# Design review: a minibinder against a DUF7662 domain-containing protein

The target is a DUF7662 domain-containing protein from Bacillota, possibly one domain of it.

Target sequence: MHRRKSNKGKYYPLEEYLMSCGSSCVKLSFEDLEKIIGDSLPPSASKHRTWWANGGHVQAFAWLRAGYKVEEVSLGDYVVFVKKEGFYGS

Starting binder: QKNLSKKFEEYYEIFKDNLEDNGDELLSSERSIRRYVKMLASAGIFSSEEEAEYLFRLLIREYRARQ

Here is the predicted structure of the unmutated complex.
Amino acid sequence: MHRRKSNKGKYYPLEEYLMSCGSSCVKLSFEDLEKIIGDSLPPSASKHRTWWANGGHVQAFAWLRAGYKVEEVSLGDYVVFVKKEGFYGS
Amino acid sequence: QKNLSKKFEEYYEIFKDNLEDNGDELLSSERSIRRYVKMLASAGIFSSEEEAEYLFRLLIREYRARQ
């Protein structure tokens, strides 16, 4: 994996995707997520629901800054993002 | 105790994966460390930034011990 310095980070493509999406509810498989990110999800994303918490972790910035929160996760399978109340994406 | 150990291990594995994805940047300065502490505090399971900082320091110590 390239660890070149980036102002935006590994998960910025997900933030960008969600900002442009326009839907209030977005269901993505883990495969879809990896295609969007252009990289694999780390092992902890499939092992711990805590990885998907709506705060406390770097990856949460991607969906929170885009105006979404994780509503549901099926580890190793899919995640459901919903727009936060009063927030409008791109 | 077992709940605390299990929760810590979950936080540690996530922390380790984040360090590996972002490299040394997360630990490169007091500013980066403070930003991470504030992010941990935003998770809502802590009563203060001081509690979040304590967890963060434990995570760093554990990471260094397992190197």

All structures and binding outcomes here are computed predictions, not measurements.

## Trial 1: Position 25

The starting binder serves as the template and receives arginine in place of Glu25, a loop residue with no steady hold on the target. The calculation is essentially indifferent, and the template stays. Arg25 only grazes target Asn7, which may be why reversing the charge matters so little.

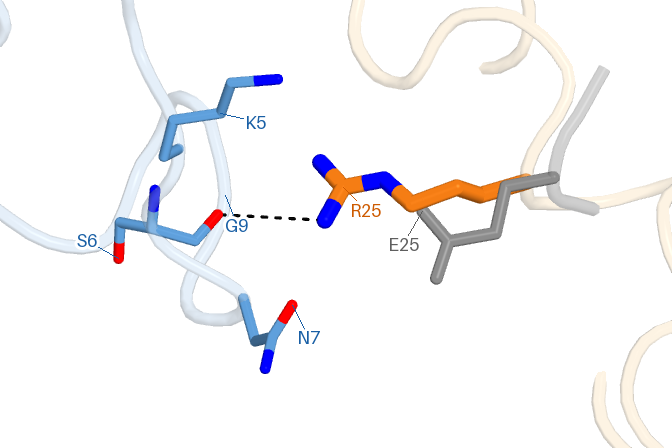
Arginine (orange) in place of binder Glu25 (gray), with target Lys5, Ser6, Asn7 and Gly9 in blue. Here and below, any dashes link polar atoms that lie close in one sampled model; the text goes by what most predictions agree on, which may be fewer bonds.

## Trial 2: Position 10

Aspartate goes in place of Glu10, which reaches from the binder's first helix to rest against target His48 and hydrogen-bond to target Thr50. The substitution is predicted to be harmful and is dropped. The variant cannot be placed reliably on the target. Aspartate keeps the charge but is one carbon shorter, so reach probably matters here.

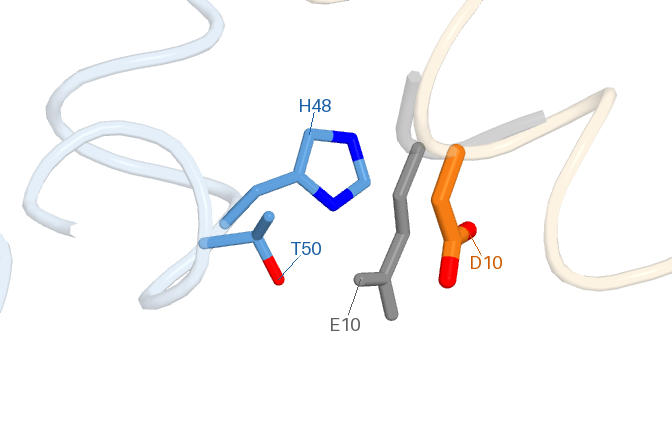
Aspartate in place of binder Glu10, with target His48 and Thr50.

## Trial 3: Positions 10, 25 and 36

The binder takes lysine in place of Glu10, isoleucine in place of Glu25 and alanine in place of Tyr36. Glu10 meets target His48 and Thr50, Glu25 has no steady partner, and Tyr36, in the second helix, touches target Val58. The variant scores far below the template. Its pose is uncertain; charge reversal at position 10 and loss of the aromatic ring are both plausible causes.

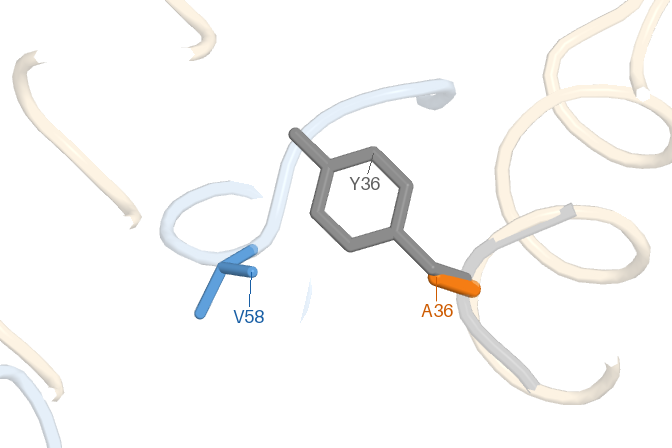
Alanine in place of binder Tyr36, overlaid on the template's pose, with target Val58.

## Trial 4: Positions 11, 14, 43 and 62

This trial puts phenylalanine in place of binder Tyr11, methionine in place of Ile14, asparagine in place of Ala43 and leucine in place of Glu62. Tyr11 and Ile14 lie against target Thr50 and His57, and Ile14 also reaches target Trp51. Ala43 brushes target Gly55 and Gly56, while Glu62 is outside the interface.

The calculation strongly disfavors the set and yields no dependable pose. Positions 11 and 14 remain largely nonpolar, so their exact shape or the lost hydroxyl may matter, though neither change is isolated.

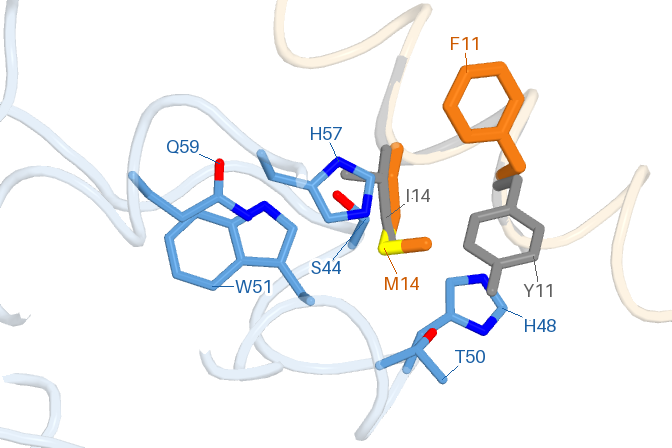
Methionine and phenylalanine in place of binder Ile14 and Tyr11, with target Thr50, Trp51 and His57.

## Trial 5: Positions 17, 26, 40 and 43

Asparagine goes in place of Asp17, methionine in place of Leu26, isoleucine in place of Leu40 and leucine in place of Ala43. Asp17 touches target Pro42 and hydrogen-bonds to both backbone and side chain of target Ser44. Leu40 meets target Gly56, Ala43 skims it, and Leu26 makes no steady contact.

The result is a much poorer predicted binder, with an unresolved pose. Asparagine trades an acceptor oxygen for a donor group, which could upset the bonds to Ser44, but the second-helix changes may also contribute.

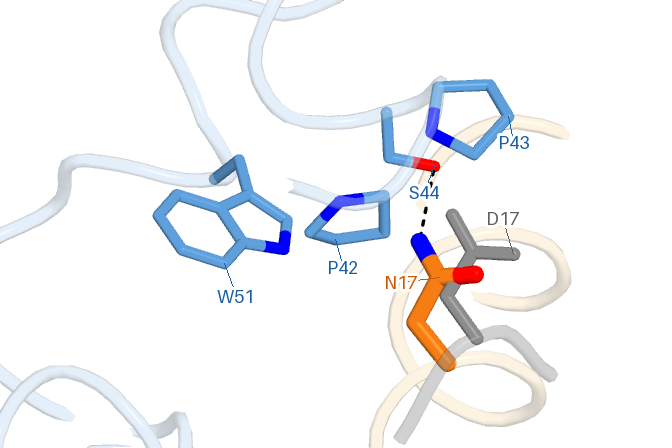
Asparagine in place of binder Asp17, with target Pro42, Pro43, Ser44 and Trp51.

## Trial 6: Positions 13, 17, 36 and 43

The substitutions are aspartate in place of Glu13, proline in place of Asp17, asparagine in place of Tyr36 and glutamate in place of Ala43. Glu13 forms a salt bridge with target Lys47 and a hydrogen bond with target His48. The others meet the target at Pro42 and Ser44, at Val58, and lightly at Gly55 and Gly56, respectively.

Together they are predicted to be very harmful. No reliable pose emerges, but proline is a likely contributor because it removes the carboxylate and tends to break helices.

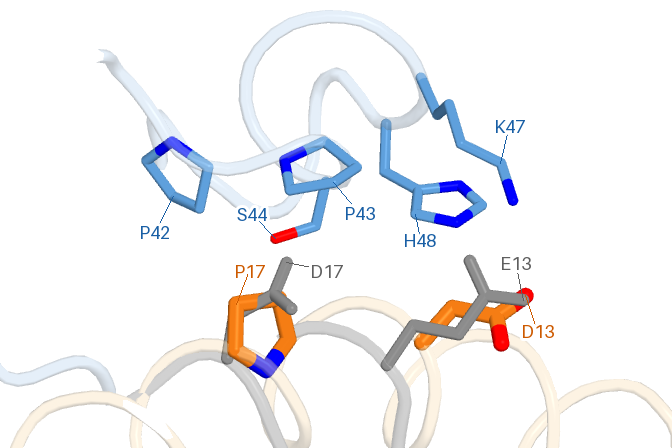
Proline and aspartate in place of binder Asp17 and Glu13, overlaid on the template's pose, with target Ser44, Lys47 and His48.

## Trial 7: Positions 10, 14 and 20

Lysine in place of Glu10 joins methionine in place of Ile14 and aspartate in place of Glu20. The first two positions share target Thr50, whereas Glu20 has no steady partner. This combination is strongly disfavored by the calculation, and its placement is uncertain. The lost acid at position 10 or the more flexible chain at position 14 could be responsible.

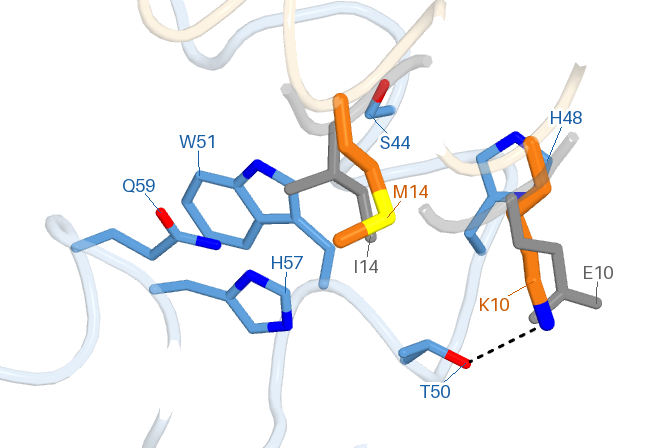
Methionine and lysine in place of binder Ile14 and Glu10, with target His48, Thr50, Trp51 and His57.

## Trial 8: Positions 10, 14, 17 and 22

Here the binder has glutamine in place of Glu10, methionine in place of Ile14, phenylalanine in place of Asp17 and serine in place of Asn22. Target partners of the first three include His48, Trp51 and Ser44, respectively, while Asn22 just brushes target Val58. The design scores far below the template and has no trustworthy pose. Altering successive turns of the contact helix probably disturbs both hydrogen bonding and fit.

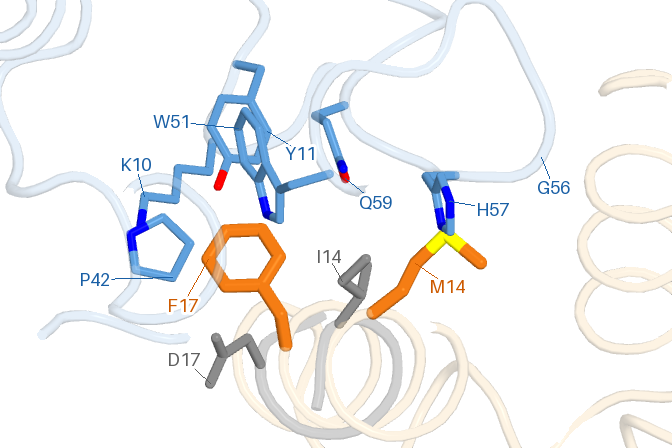
Methionine and phenylalanine in place of binder Ile14 and Asp17, overlaid on the template's pose, with target Pro42, Trp51 and His57.

## Trial 9: Positions 10, 13 and 25

Proline goes in place of Glu10, arginine in place of Glu13 and aspartate in place of Glu25. Glu10 and Glu13 both touch target His48, Glu13 pairs with target Lys47, and Glu25 is unengaged. The predicted harm is large. With the pose unsettled, possible reasons are that proline distorts the helix and that Lys47 repels arginine.

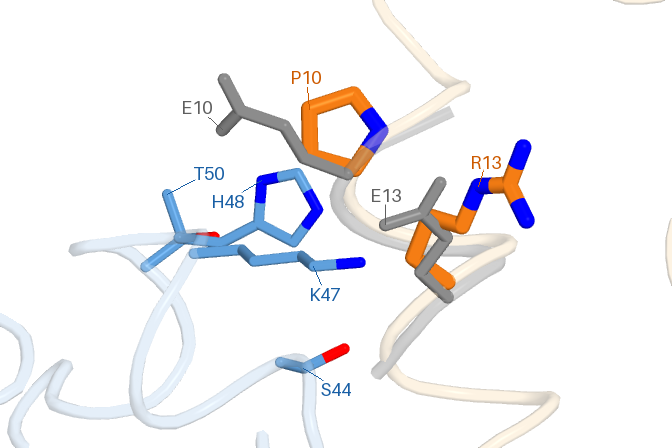
Arginine and proline in place of binder Glu13 and Glu10, with target Lys47, His48 and Thr50.

## Trial 10: Positions 17, 20 and 21

This variant carries asparagine in place of Asp17, isoleucine in place of the noncontacting Glu20 and proline in place of Asp21. Asp17 bonds to target Ser44, while Asp21 makes a salt bridge with target Lys10 and a hydrogen bond with target Tyr11. It is a far poorer predicted binder. Its contacts cannot be assigned, but losing both interface carboxylates and putting proline in a helix are likely costs.

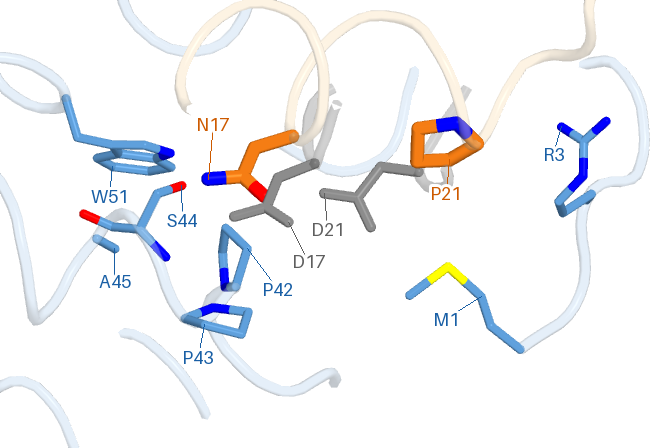
Proline and asparagine in place of binder Asp21 and Asp17, overlaid on the template's pose, with target Pro42, Ser44 and Trp51.

## Trial 11: Position 21

The only substitution is valine in place of Asp21, the partner of target Lys10 and Tyr11. It scores below the template, without a well-defined pose. Valine can form neither the salt bridge nor the hydrogen bond, suggesting that this part of the target prefers an acid.

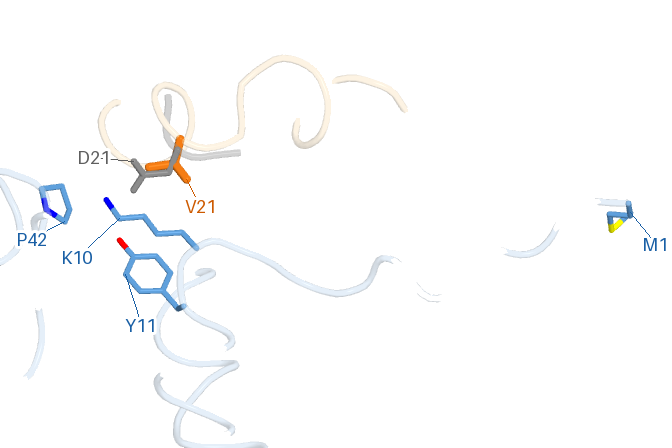
Valine in place of binder Asp21, with target Lys10, Tyr11 and Pro42.

## Trial 12: Positions 13, 17, 23 and 25

Leucine in place of Glu13 and asparagine in place of Asp17 alter the partners of target Lys47, His48 and Ser44. They come with aspartate in place of both Gly23 and Glu25, loop residues without steady contacts. The calculation heavily disfavors the variant, so the starting binder remains the template. The pose is again uncertain. Lost polar contacts may be to blame, though replacing glycine could also strain the loop.

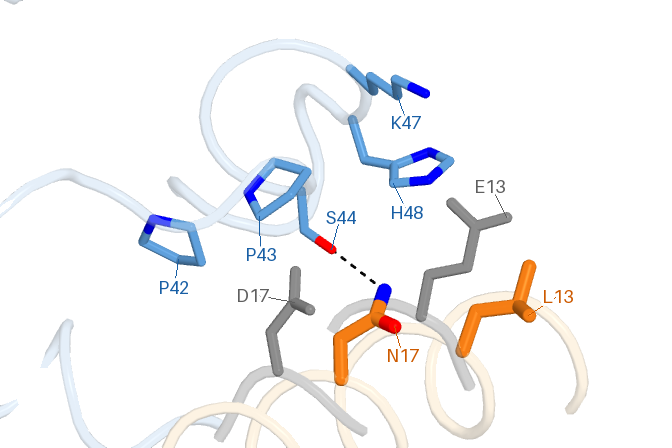
Asparagine and leucine in place of binder Asp17 and Glu13, with target Ser44, Lys47 and His48.

## Trial 13: Positions 4, 12, 13 and 55

The binder takes tyrosine in place of Leu4, phenylalanine in place of Tyr12, aspartate in place of Glu13 and histidine in place of Leu55. Only Glu13 steadily touches the target, at Lys47 and His48. The set is favored by the calculation and becomes the template.

Asp13 still rests against target His48 and hydrogen-bonds to it, but lacks the salt bridge, which thus appears dispensable. Binder Lys7 gains a hydrogen bond to target Thr50, and binder Arg35 settles against target Gly56, bonding to its backbone. Binder Met39 and Leu40 lose touch with target Phe61 and Gly56, respectively. A small shift in seating may explain the gain, but no single substitution can be credited.

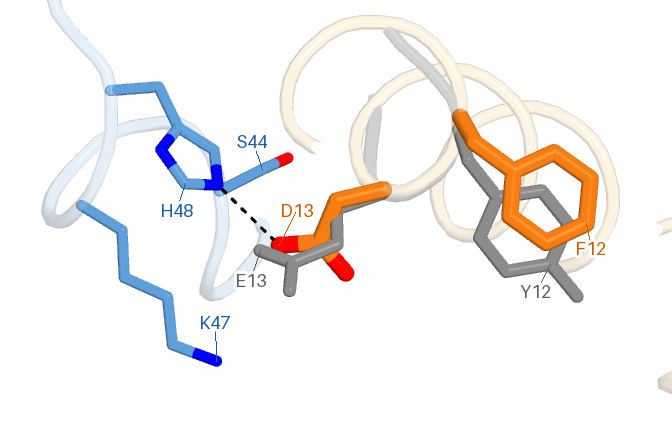
Aspartate and phenylalanine in place of binder Glu13 and Tyr12, with target Ser44, Lys47 and His48.

## Trial 14: Positions 7, 19 and 22

Arginine goes in place of Lys7, alanine in place of Leu19 and glutamine in place of Asn22. Of these, only Lys7 has a steady contact, its bond to target Thr50. The set is predicted to be harmless but no real help, and is not kept.

Arg7 lacks that bond, while Gln22 reaches target Lys10. Binder Asn18 gains a hydrogen bond to target Trp51, and contact with target Pro42 passes from binder Asp17 to Asp21. Gains and losses may simply cancel.

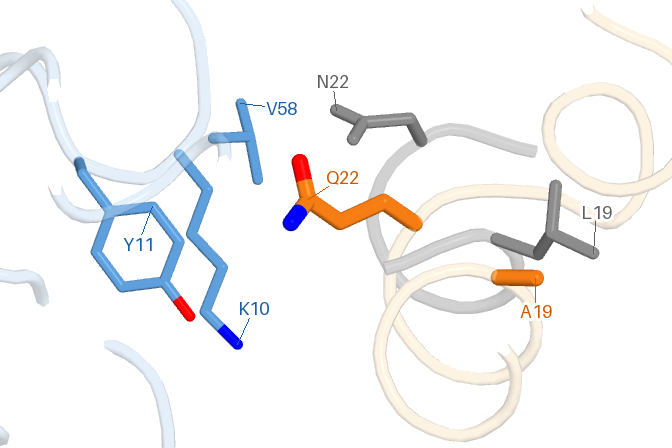
Glutamine and alanine in place of binder Asn22 and Leu19, with target Lys10, Tyr11 and Val58.

## Trial 15: Position 59

This trial puts lysine in place of Leu59, a third-helix residue outside the interface. The variant scores above the template and replaces it. Lys59 makes no steady target contact either, so contacts do not explain the gain. A charged side chain may better suit this spot in the binder's own fold.

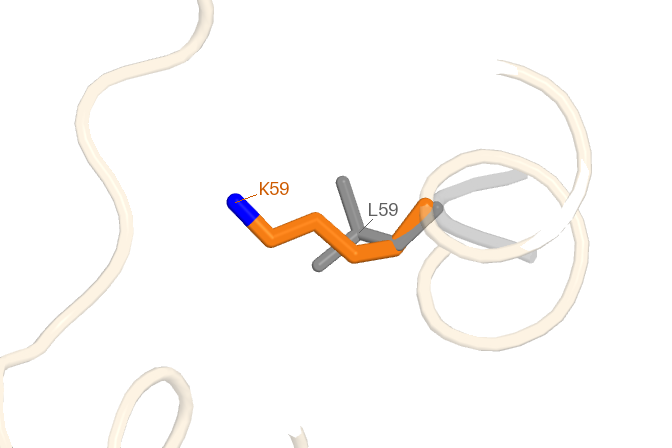
Lysine in place of binder Leu59, with no target residue near enough to draw.

## Trial 16: Positions 11, 14 and 36

Methionine goes in place of binder Tyr11, phenylalanine in place of Ile14 and aspartate in place of Tyr36. All three touch target His57 in this template, and Tyr36 hydrogen-bonds to it. Tyr11 also meets target Thr50, and Ile14 meets target His48, Thr50 and Trp51.

The substitutions are predicted to be very harmful and are discarded. No dependable pose results. Removing two aromatic rings while enlarging position 14 probably spoils the fit around His57.

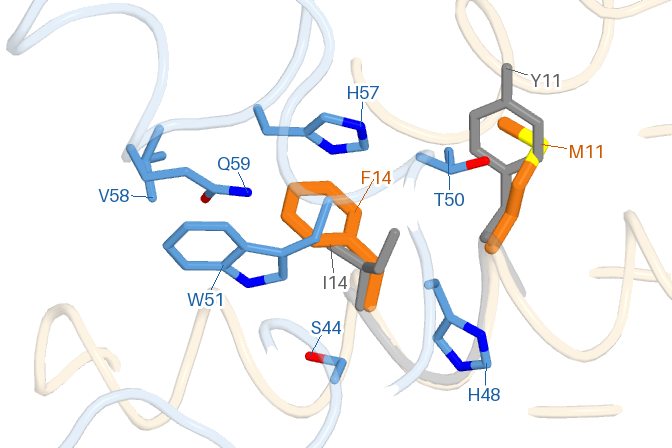
Phenylalanine and methionine in place of binder Ile14 and Tyr11, overlaid on the template's pose, with target Thr50, Trp51 and His57.

## Trial 17: Positions 16, 20 and 53

The substitutions are isoleucine in place of Lys16, lysine in place of Glu20 and aspartate in place of Glu53, all at positions without steady target contact. The result is a better predicted binder and becomes the template. The new residues also stay off the target, and binder Ile14 loses contact with target His48. The contacts offer no clear explanation, so the effect may be indirect.

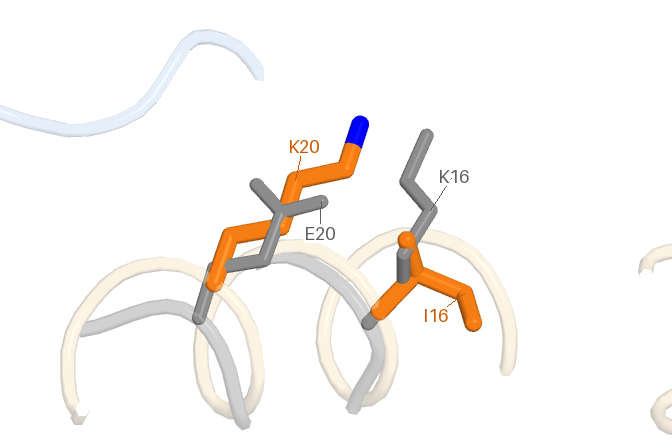
Isoleucine and lysine in place of binder Lys16 and Glu20, with no target residue close enough to show.

## What the predictions favor

The best design is that of trial 17, which scores far above the starting binder and has a confidently predicted interface. It carries Tyr4, Phe12, Asp13 and His55 from trial 13, Lys59 from trial 15, and Ile16, Lys20 and Asp53 from trial 17.

Final binder: QKNYSKKFEEYFDIFIDNLKDNGDELLSSERSIRRYVKMLASAGIFSSEEEADYHFRLKIREYRARQ

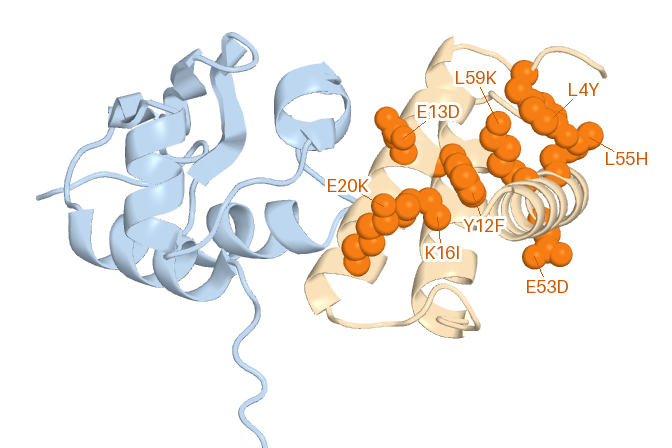
The final complex, with the target pale blue, the binder pale orange and side chains that differ from the start as orange spheres.

The predictions favor a first helix with a row of acids: Glu10 at target His48 and Thr50, aspartate or glutamate at position 13 beside target His48, Asp17 at target Pro42 and Ser44, and Asp21 at target Lys10. The evidence is cleanest for Glu10 and Asp21, each changed alone.

They also favor binder Tyr11 and a branched, nonpolar Ile14 against target Thr50 and His57, with Ile14 reaching target Trp51. Binder Lys7 and Asn18 add hydrogen bonds to target Thr50 and Gln59, respectively. From the second helix, Arg35, Tyr36 and Met39 cover target Gly56 and His57.

The changes to avoid are shortening Glu10, removing the acid at position 21 and, probably, putting proline in the first helix. Every variant altering binder Tyr11, Ile14, Asp17 or Tyr36 is strongly disfavored, although always alongside other substitutions. The predicted gains come from designs that preserve these residues and mostly vary positions away from the interface.